Interviewer: The target is an OmpR/PhoB-type domain-containing protein from Streptosporangiales.

Target sequence: MTTLHVAGRGIEIRTGTWAINVLGPLEARCGGRLVALPPRRRGLLALLALRAGSMVTADQLVDGLWGEDAPPTALRTLHAHIAKLGAALGEVGGERAIRRLDPGYALAADAVRVDRDWFEELATGGLRHSAAGRYAEAARSFARGLALWRGPALSGCPVHGWAVAEADYLEGLRLQAYEGLFAARLAAGLRDTTVGEVERLVAEHPLRERLWELLIVALQVNGRSGDAHRTYRRARRTLIDELGVEPGEGLRHVVAGVLRGVADPRPLLRLAPASGHPQSRRAS

Starting minibinder: MTNEEIIKKIVKIVLEGNSGYYSRILSFLEEAAKKKTKEEFAELIEQYNEFIQAYAEGKLPGLFSGDDPKELHLFILNQVLDDMVEIEKKMN

This is the structural model for those sequences.
């Protein structure tokens, strides 16, 4: 229990878990508190949060904070930052949020919740629903996961080495979740806003063939077959100009279906047949 | 709007789960703050905190329909509490 003071009121806040947000600028929040951290301690928290519940060795923390530019005093400096970060986070449920686990440190899994973990659960749930042909459920799960994003992963956070690779990995997962969302929306018949949203992502990722496939299908199912064909030609030109390659099998499959007049997104995107829940079809 | 109506609106936005829902909630709360004294907004914060505690303790069954985990809702709702406190600090 923690007392929050608001306009002279003492408000008792149940101290649960820290919310550590890495899907955008780094944030740490708990029970009416938003912790302001100087850049080096923001970087340290990010490194621990990327491995929440697992030990990160002191050497890994040094690499993530300084990369190849670590000073001779890096280990002593790291210990001081750990101590100050630990004091800023305090205790949750009578336990310190940062545990020392020789030869490193960990965020206690029961003291923190990282938005990445929720995102991964929801994206995985979306994939499971899509594989079962439950496309409305899939779209909801992907959209919930994507809604956790506030900007580029760890934006403005001074991290190096393996942490940059992890941020890039998270951005890849974000993009995969968007692809899953749009495919599920199209398969579920929720196509009203999809063209504009996919078009914005194609502009940002013009070498991502799956986004072009989704845009072409979105145009086709909205009765814009001419635009779908013109979009294929634009995709092909972009891939040749930038990479020197022809479109892959998926993109060629989509345009072949457009030319045949196919308007069902599921065979165009190679999705499972739509199904009701087996329980709902047989529950009586 | 009553405090109960404000809380119900926050819940609705969270349930919809659309992109940008934190920004929508923040904008909504900033508008609500313009219509309240600092003390009235502090009362909203207190009532919202009581709502979160009741939900966490299982006292509000069926409030959030669907398959979302209660822990996901609490993750989001507690961050809204932090936003409300920041708004109150900026009020006159």
């Amino acid at each position: 229990m923690t007392t929050l003071h608001v306009a002279g009121r003492g408000i008792e806040i149940r101290t649960g878990t820290w919310a550590i947000n890495v899907l955008g600028p780094l944030e740490a929040r708990c029970g009416g508190r938003l912790v302001a951290l100087p850049p080096r301690r923001r970087g340290l928290l990010a490194l621990l949060a990327l491995r929440a519940g697992s030990m990160v060795t002191a050497d890994q923390l040094v690499d993530g904070l300084w990369g190849e530019d670590a000073p001779p005093t890096a280990l002593r400096t790291l210990h001081a930052h750990i101590a100050k970060l630990g004091a800023a986070l305090g205790e949750v449920g009578g336990e310190r949020a940062i545990r020392r686990l020789d030869p490193g440190y960990a965020l206690a899994a029961d003291a923190v919740r990282v938005d990445r973990d929720w995102f991964e659960e929801l994206a995985t749930g979306g994939l499971r629903h899509s594989a079962a042909g439950r496309y409305a459920e899939a779209a909801r799960s992907f959209a919930r996961g994507l809604a956790l994003w506030r900007g580029p992963a760890l934006s403005g956070c001074p991290v190096h080495g393996w942490a940059v690779a992890e941020a890039d990995y998270l951005e890849g997962l974000r993009l995969q979740a968007y692809e899953g969302l749009f495919a599920a929306r199209l398969a579920a018949g929720l196509r009203d806003t999809t063209v504009g949203e996919v078009e914005r992502l194609v502009a940002e990722h013009p070498l991502r063939e799956r986004l072009w496939e989704l845009l072409i299908v979105a145009l086709q199912v909205n009765g814009r077959s001419g635009d779908a064909h013109r979009t294929y030609r634009r995709a092909r030109r972009t891939l040749i100009d930038e990479l020197g390659v022809e479109p892959g099998e998926g993109l060629r499959h989509v345009v072949a279906g457009v030319l045949r007049g196919v308007a069902d997104p599921r065979p165009l995107l190679r999705l499972a047949p739509a199904s009701g829940h087996p329980q709902s079809r047989r529950a009586s | 709007m009553t405090n109960e109506e404000i809380i119900k609106k926050i819940v609705k936005i969270v349930l919809e789960g659309n992109s940008g829902y934190y920004s929508r909630i923040l904008s909504f709360l900033e508008e609500a703050a313009k219509k309240k004294t600092k003390e009235e907004f502090a009362e909203l914060i207190e009532q919202y905190n009581e709502f979160i505690q009741a939900y966490a303790e299982g006292k509000l069954p069926g409030l959030f329909s669907g398959d979302d985990p209660k822990e996901l809702h609490l993750f989001i709702l507690n961050q809204v509490l932090d936003d409300m406190v920041e708004i109150e600090k900026k009020m006159n």

Designer: Every structure and binding effect discussed here is computed, not measured.

Interviewer: How does a candidate with Y21W, in the binder's second helix, bind compared with the start, our reference?

Designer: It is predicted to bind more weakly. Y21 rests against target A147. Tryptophan may be too bulky there, but with no reliable pose, that is a guess.

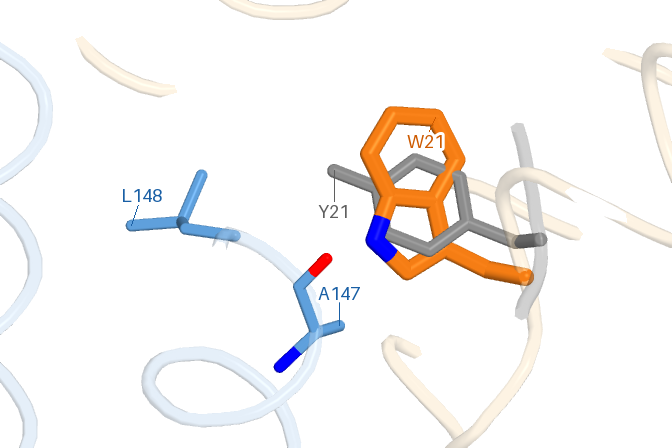
Y21W beside target A147 and L148, with the old side chain gray, the new one orange and target residues blue. In every panel, a dashed line is a polar contact in that particular model; the text follows the consensus of the predictions, so the two can differ.

Interviewer: Is D82Y, in helix 4, an improvement or a regression?

Designer: A large predicted regression. D82 lies against target G32 and hydrogen-bonds to its backbone. The candidate cannot be placed confidently; a large ring probably cannot reproduce that close polar fit.

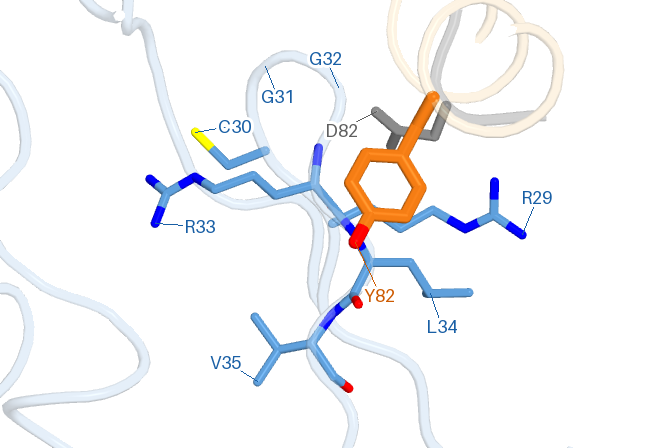
D82Y, laid onto the earlier design's pose, with target residues R29 through V35.

Interviewer: Is the loop mutation S19P predicted to strengthen or weaken binding?

Designer: To strengthen it, so it becomes the reference. Serine only grazes target A147, whereas proline also brushes A143, L146 and Y178. Binder Y22 now meets target R150. Proline may stiffen the loop while suiting this largely nonpolar patch.

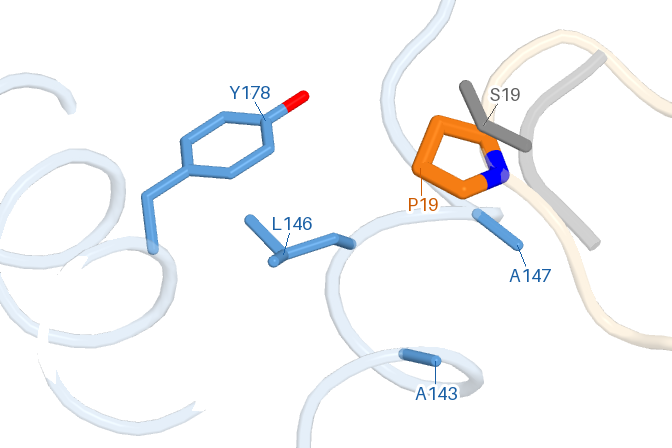
S19P with target A143, L146, A147 and Y178.

Interviewer: How does V85L, in helix 4, compare?

Designer: Its modelled binding is far weaker than the reference's. Valine contacts target L4 and G32; leucine keeps only L4. Binder L81 gains target I13, but binder Q79 loses target A19 and R29. The longer side chain may unseat the helix.

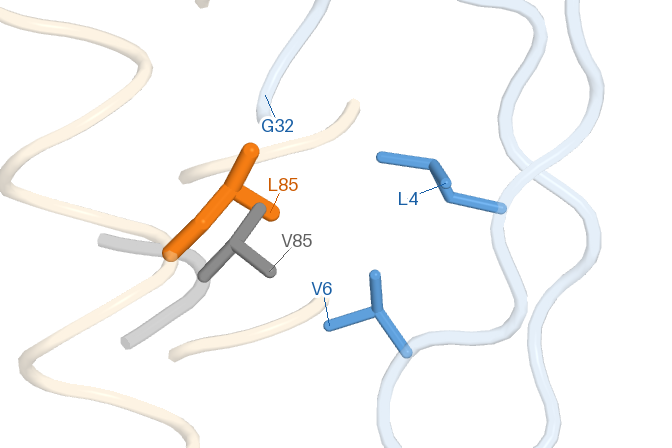
V85L with target L4, V6 and G32.

Interviewer: Is V85I an improvement or a regression?

Designer: A large regression in predicted binding. Isoleucine only skims target L4 and G32, and binder Y22 loses target R150. Keeping valine's branching is not enough, which suggests that size matters.

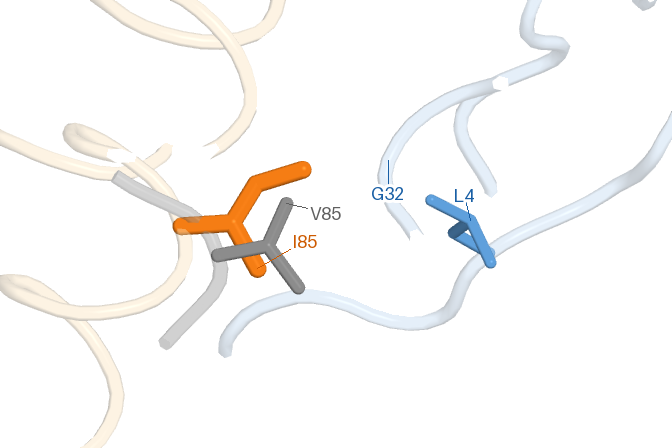
V85I with target L4 and G32.

Interviewer: Should L15D, in helix 1, strengthen or weaken binding?

Designer: It is predicted to strengthen it, and joins P19 in the reference. Aspartate keeps leucine's backbone hydrogen bond to target R144 and adds another to R140, plus a salt bridge. Pairing an acid with that arginine plausibly explains the gain, though binder Y22 and Q79 also gain hydrogen bonds.

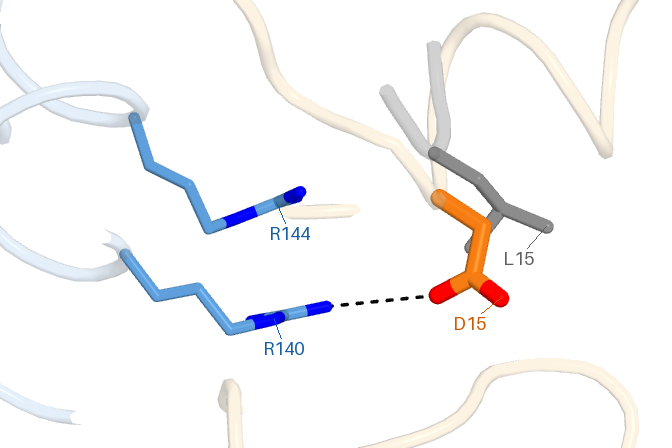
L15D with target R140 and R144.

Interviewer: How does the candidate with E39D, in helix 3, bind?

Designer: About as well as the reference, by prediction, so E39 stays. Glutamate hardly reaches target A7 and R9, while aspartate forms a salt bridge with R9. Binder Y22 loses its hydrogen bond to target R150, perhaps offsetting that.

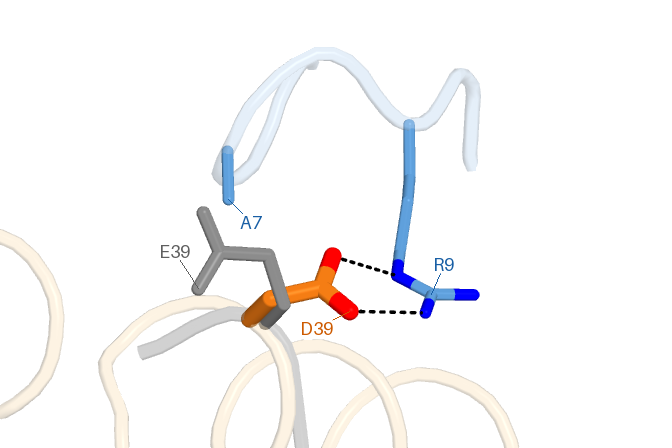
E39D with target A7 and R9.

Interviewer: Is E86K, in helix 4, a step forward or back?

Designer: A long step back in computed binding. E86 has only a glancing contact with target L34, which explains little, and the candidate has no dependable pose. A positive charge may be unwelcome on this arginine-rich surface.

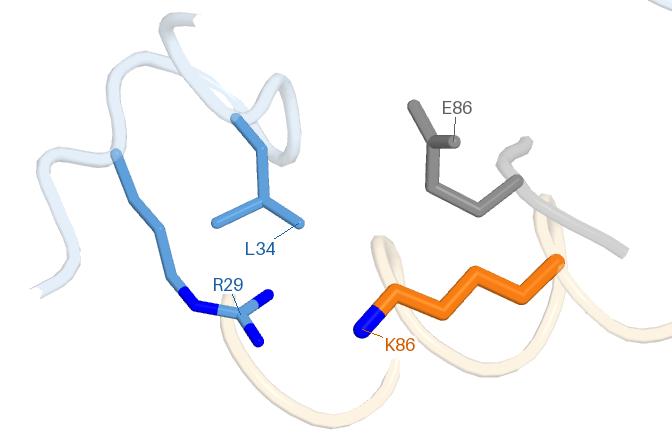
E86K with target R29 and L34.

Interviewer: Is Y21M predicted to strengthen or weaken binding?

Designer: To strengthen it greatly, and it is carried forward. Methionine sits against target A147 as tyrosine does, but binder P19, Y22 and Q53 gain packing with target Y178, L148 and R14, respectively. A slim, flexible chain may let its neighbours settle better than tyrosine or tryptophan does.

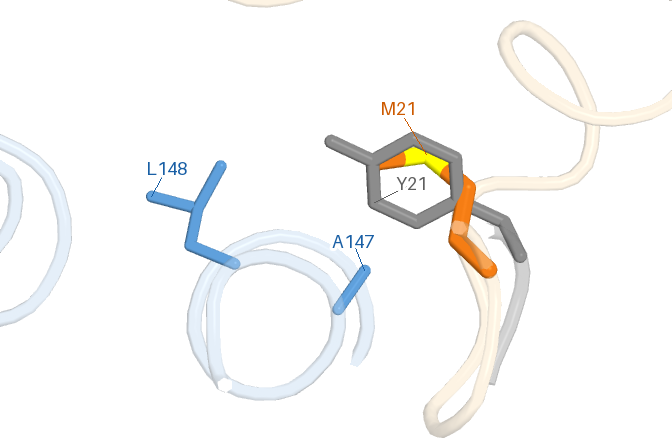
Y21M with target A147 and L148.

Interviewer: How does L81K, in helix 4, compare with that reference?

Designer: It is expected to bind more weakly. Leucine lightly touches target I13, while lysine brushes G32. The binder shifts, losing contacts that include the salt bridge from its E46 to target R9. A charge may be poorly tolerated in this nonpolar spot.

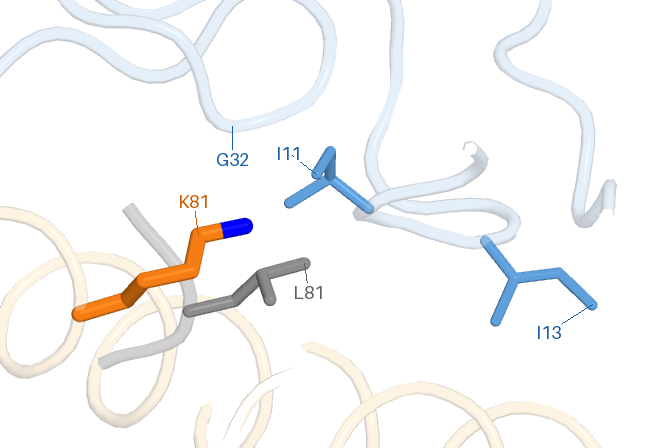
L81K with target I11, I13 and G32.

Interviewer: Is F75N, in the same helix, an improvement or a regression?

Designer: A predicted regression. Phenylalanine spans target A19, R113, D115 and W118. Asparagine keeps only W118 and adds a hydrogen bond to target N21, which apparently cannot replace the ring's broad packing.

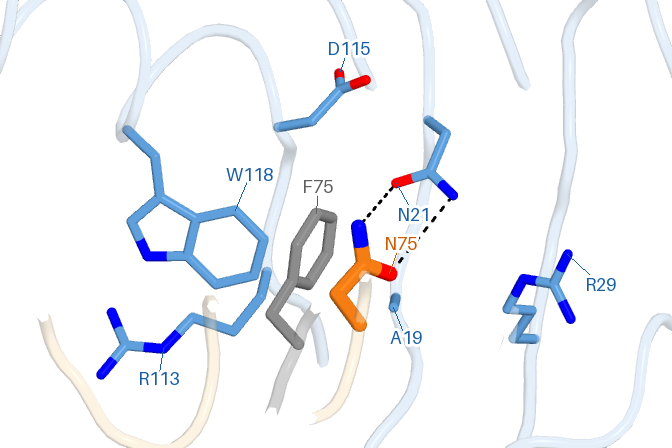
F75N with target A19, N21, R29, R113, D115 and W118.

Interviewer: Does E86L strengthen or weaken binding?

Designer: Neither; predicted binding stays about the same, and E86 remains. Glutamate now rests on target L34, which leucine only grazes. The acid seems dispensable, so lysine's problem is more likely its positive charge.

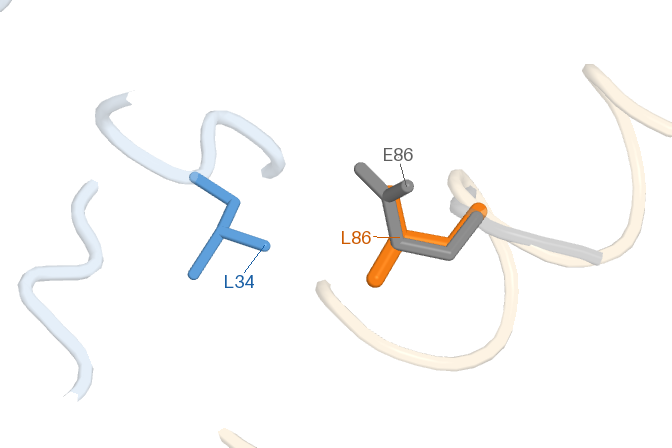
E86L with target L34.

Interviewer: How does the V85F candidate bind?

Designer: More weakly than the reference, in the model. The ring trades target G32 for L4 and V6, while binder L72 loses target L122 and R144. As with leucine and isoleucine, extra bulk here seems to cost contacts elsewhere.

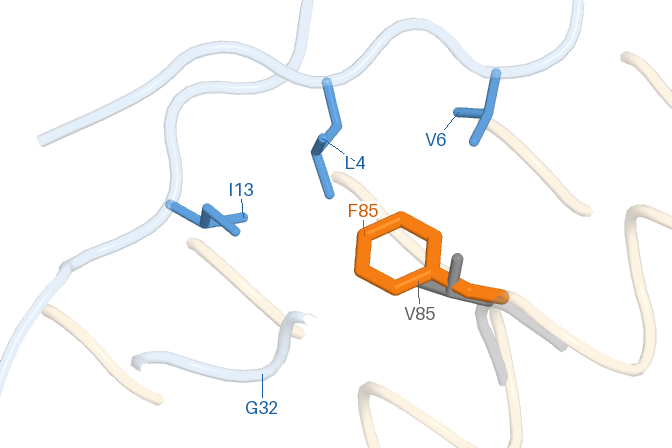
V85F with target L4, V6, I13 and G32.

Interviewer: Is N18Y, in the loop after helix 1, an improvement or a regression?

Designer: A large computed regression. Asparagine hydrogen-bonds to target R185; tyrosine instead lies against target R144 and bonds to its backbone. Binder Q79 and D83 both lose their links to target R150, so accommodating the ring may disturb the wider polar network.

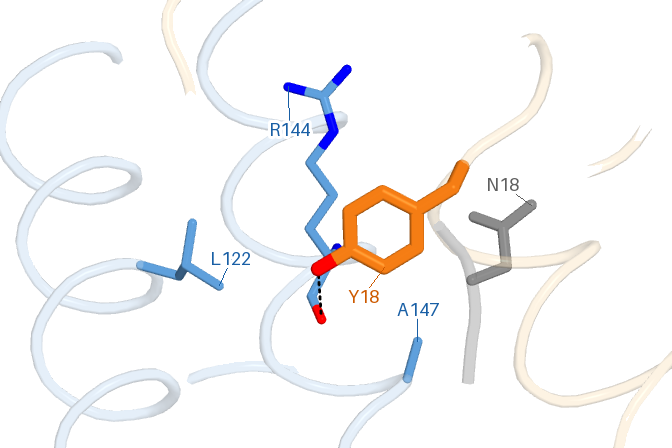
N18Y, with the old binder laid onto the new pose, beside target L122, R144 and A147.

Interviewer: Is I76W, in helix 4, expected to strengthen or weaken binding?

Designer: It is expected to weaken it. Tryptophan keeps isoleucine's contact with target L148 and adds R144, but binder L72 loses those same two partners. The ring seems to crowd out its neighbour.

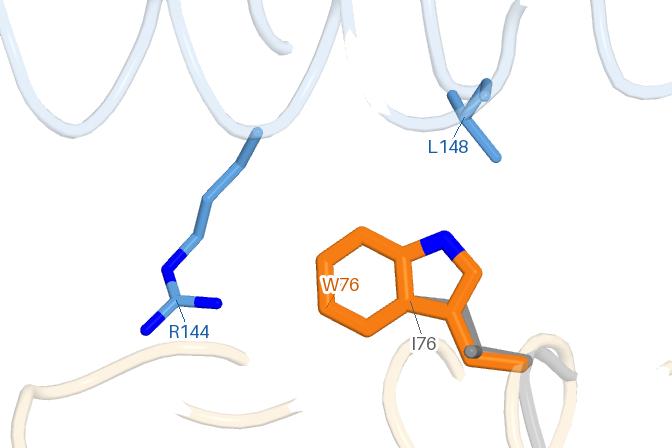
I76W with target R144 and L148.

Interviewer: How does F75Y compare with the reference?

Designer: Its predicted binding is weaker. Tyrosine retains target A19, D115 and W118 and hydrogen-bonds to N21, but gives up R113. Binder L72 also loses target L122 and R144. As with asparagine, the new bond apparently fails to repay the lost packing.

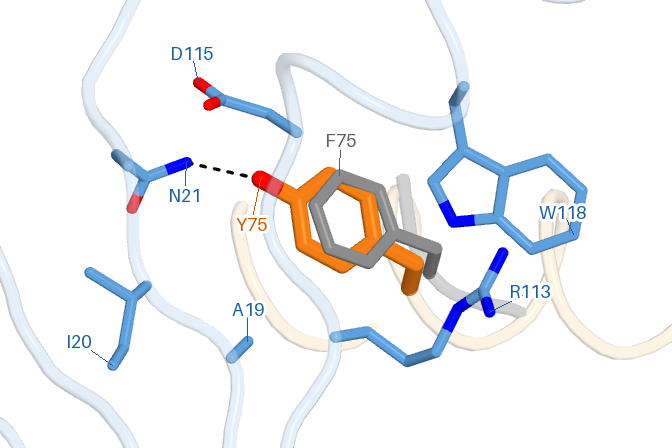
F75Y with target A19, I20, N21, R113, D115 and W118.

Interviewer: Is E46D, in helix 3, an improvement or a regression?

Designer: A predicted regression. Both acids form a salt bridge with target R9 and contact I11, but binder A42 loses target V6, and binder V14 loses its bond to target R144. The shorter chain may keep its bridge by pulling the binder out of position.

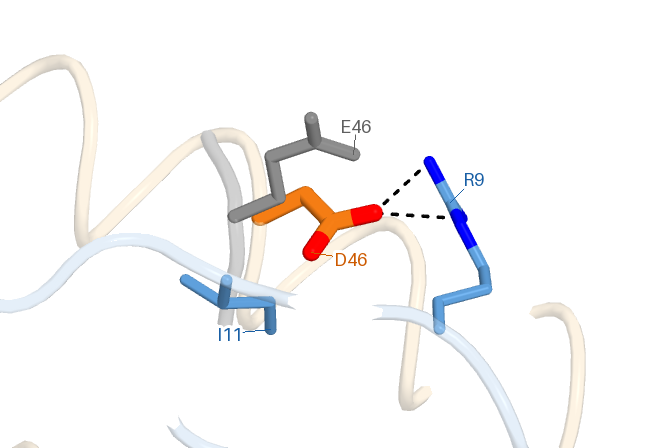
E46D with target R9 and I11.

Interviewer: Which candidate ranks highest overall?

Designer: The one combining L15D, S19P and Y21M. It has a confidently modelled interface and is predicted to bind far better than the start.

Its sequence: MTNEEIIKKIVKIVDEGNPGMYSRILSFLEEAAKKKTKEEFAELIEQYNEFIQAYAEGKLPGLFSGDDPKELHLFILNQVLDDMVEIEKKMN

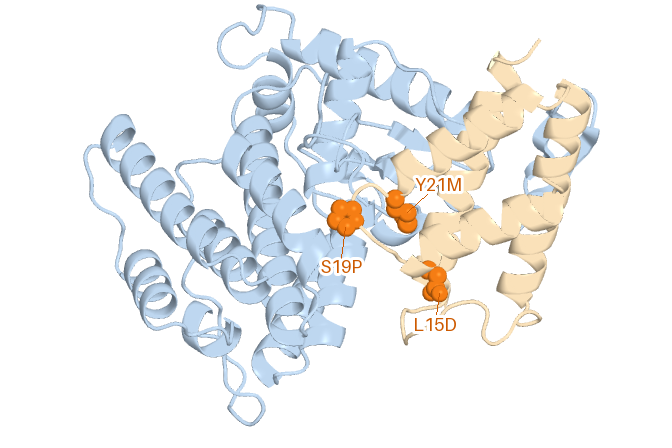
The whole final complex, with the target pale blue, the binder pale orange and the side chains from L15D, S19P and Y21M as orange spheres.

Interviewer: What does this target want from a binder?

Designer: The predictions favor nonpolar packing bordered by acids. Binder L72, F75 and I76 together cover target W118, L122 and L148, with phenylalanine preferred at 75. Proline at 19 and methionine at 21 suit the patch around target A143 and A147.

The target's arginines meet the binder's acids: R140 with D15 and D68, R144 with D68, R9 with E46, and R29 and R150 with D83. Glutamate beats aspartate at 46. Compact polar residues, N18 and D82, hydrogen-bond to target R185 and G32, respectively.

The predictions disfavor tyrosine at binder positions 18 and 82, tryptophan at 21 and 76, lysine at 81 and 86, and enlarging valine at 85. An added contact is not enough in these models, so judge each mutation by what happens across the whole interface.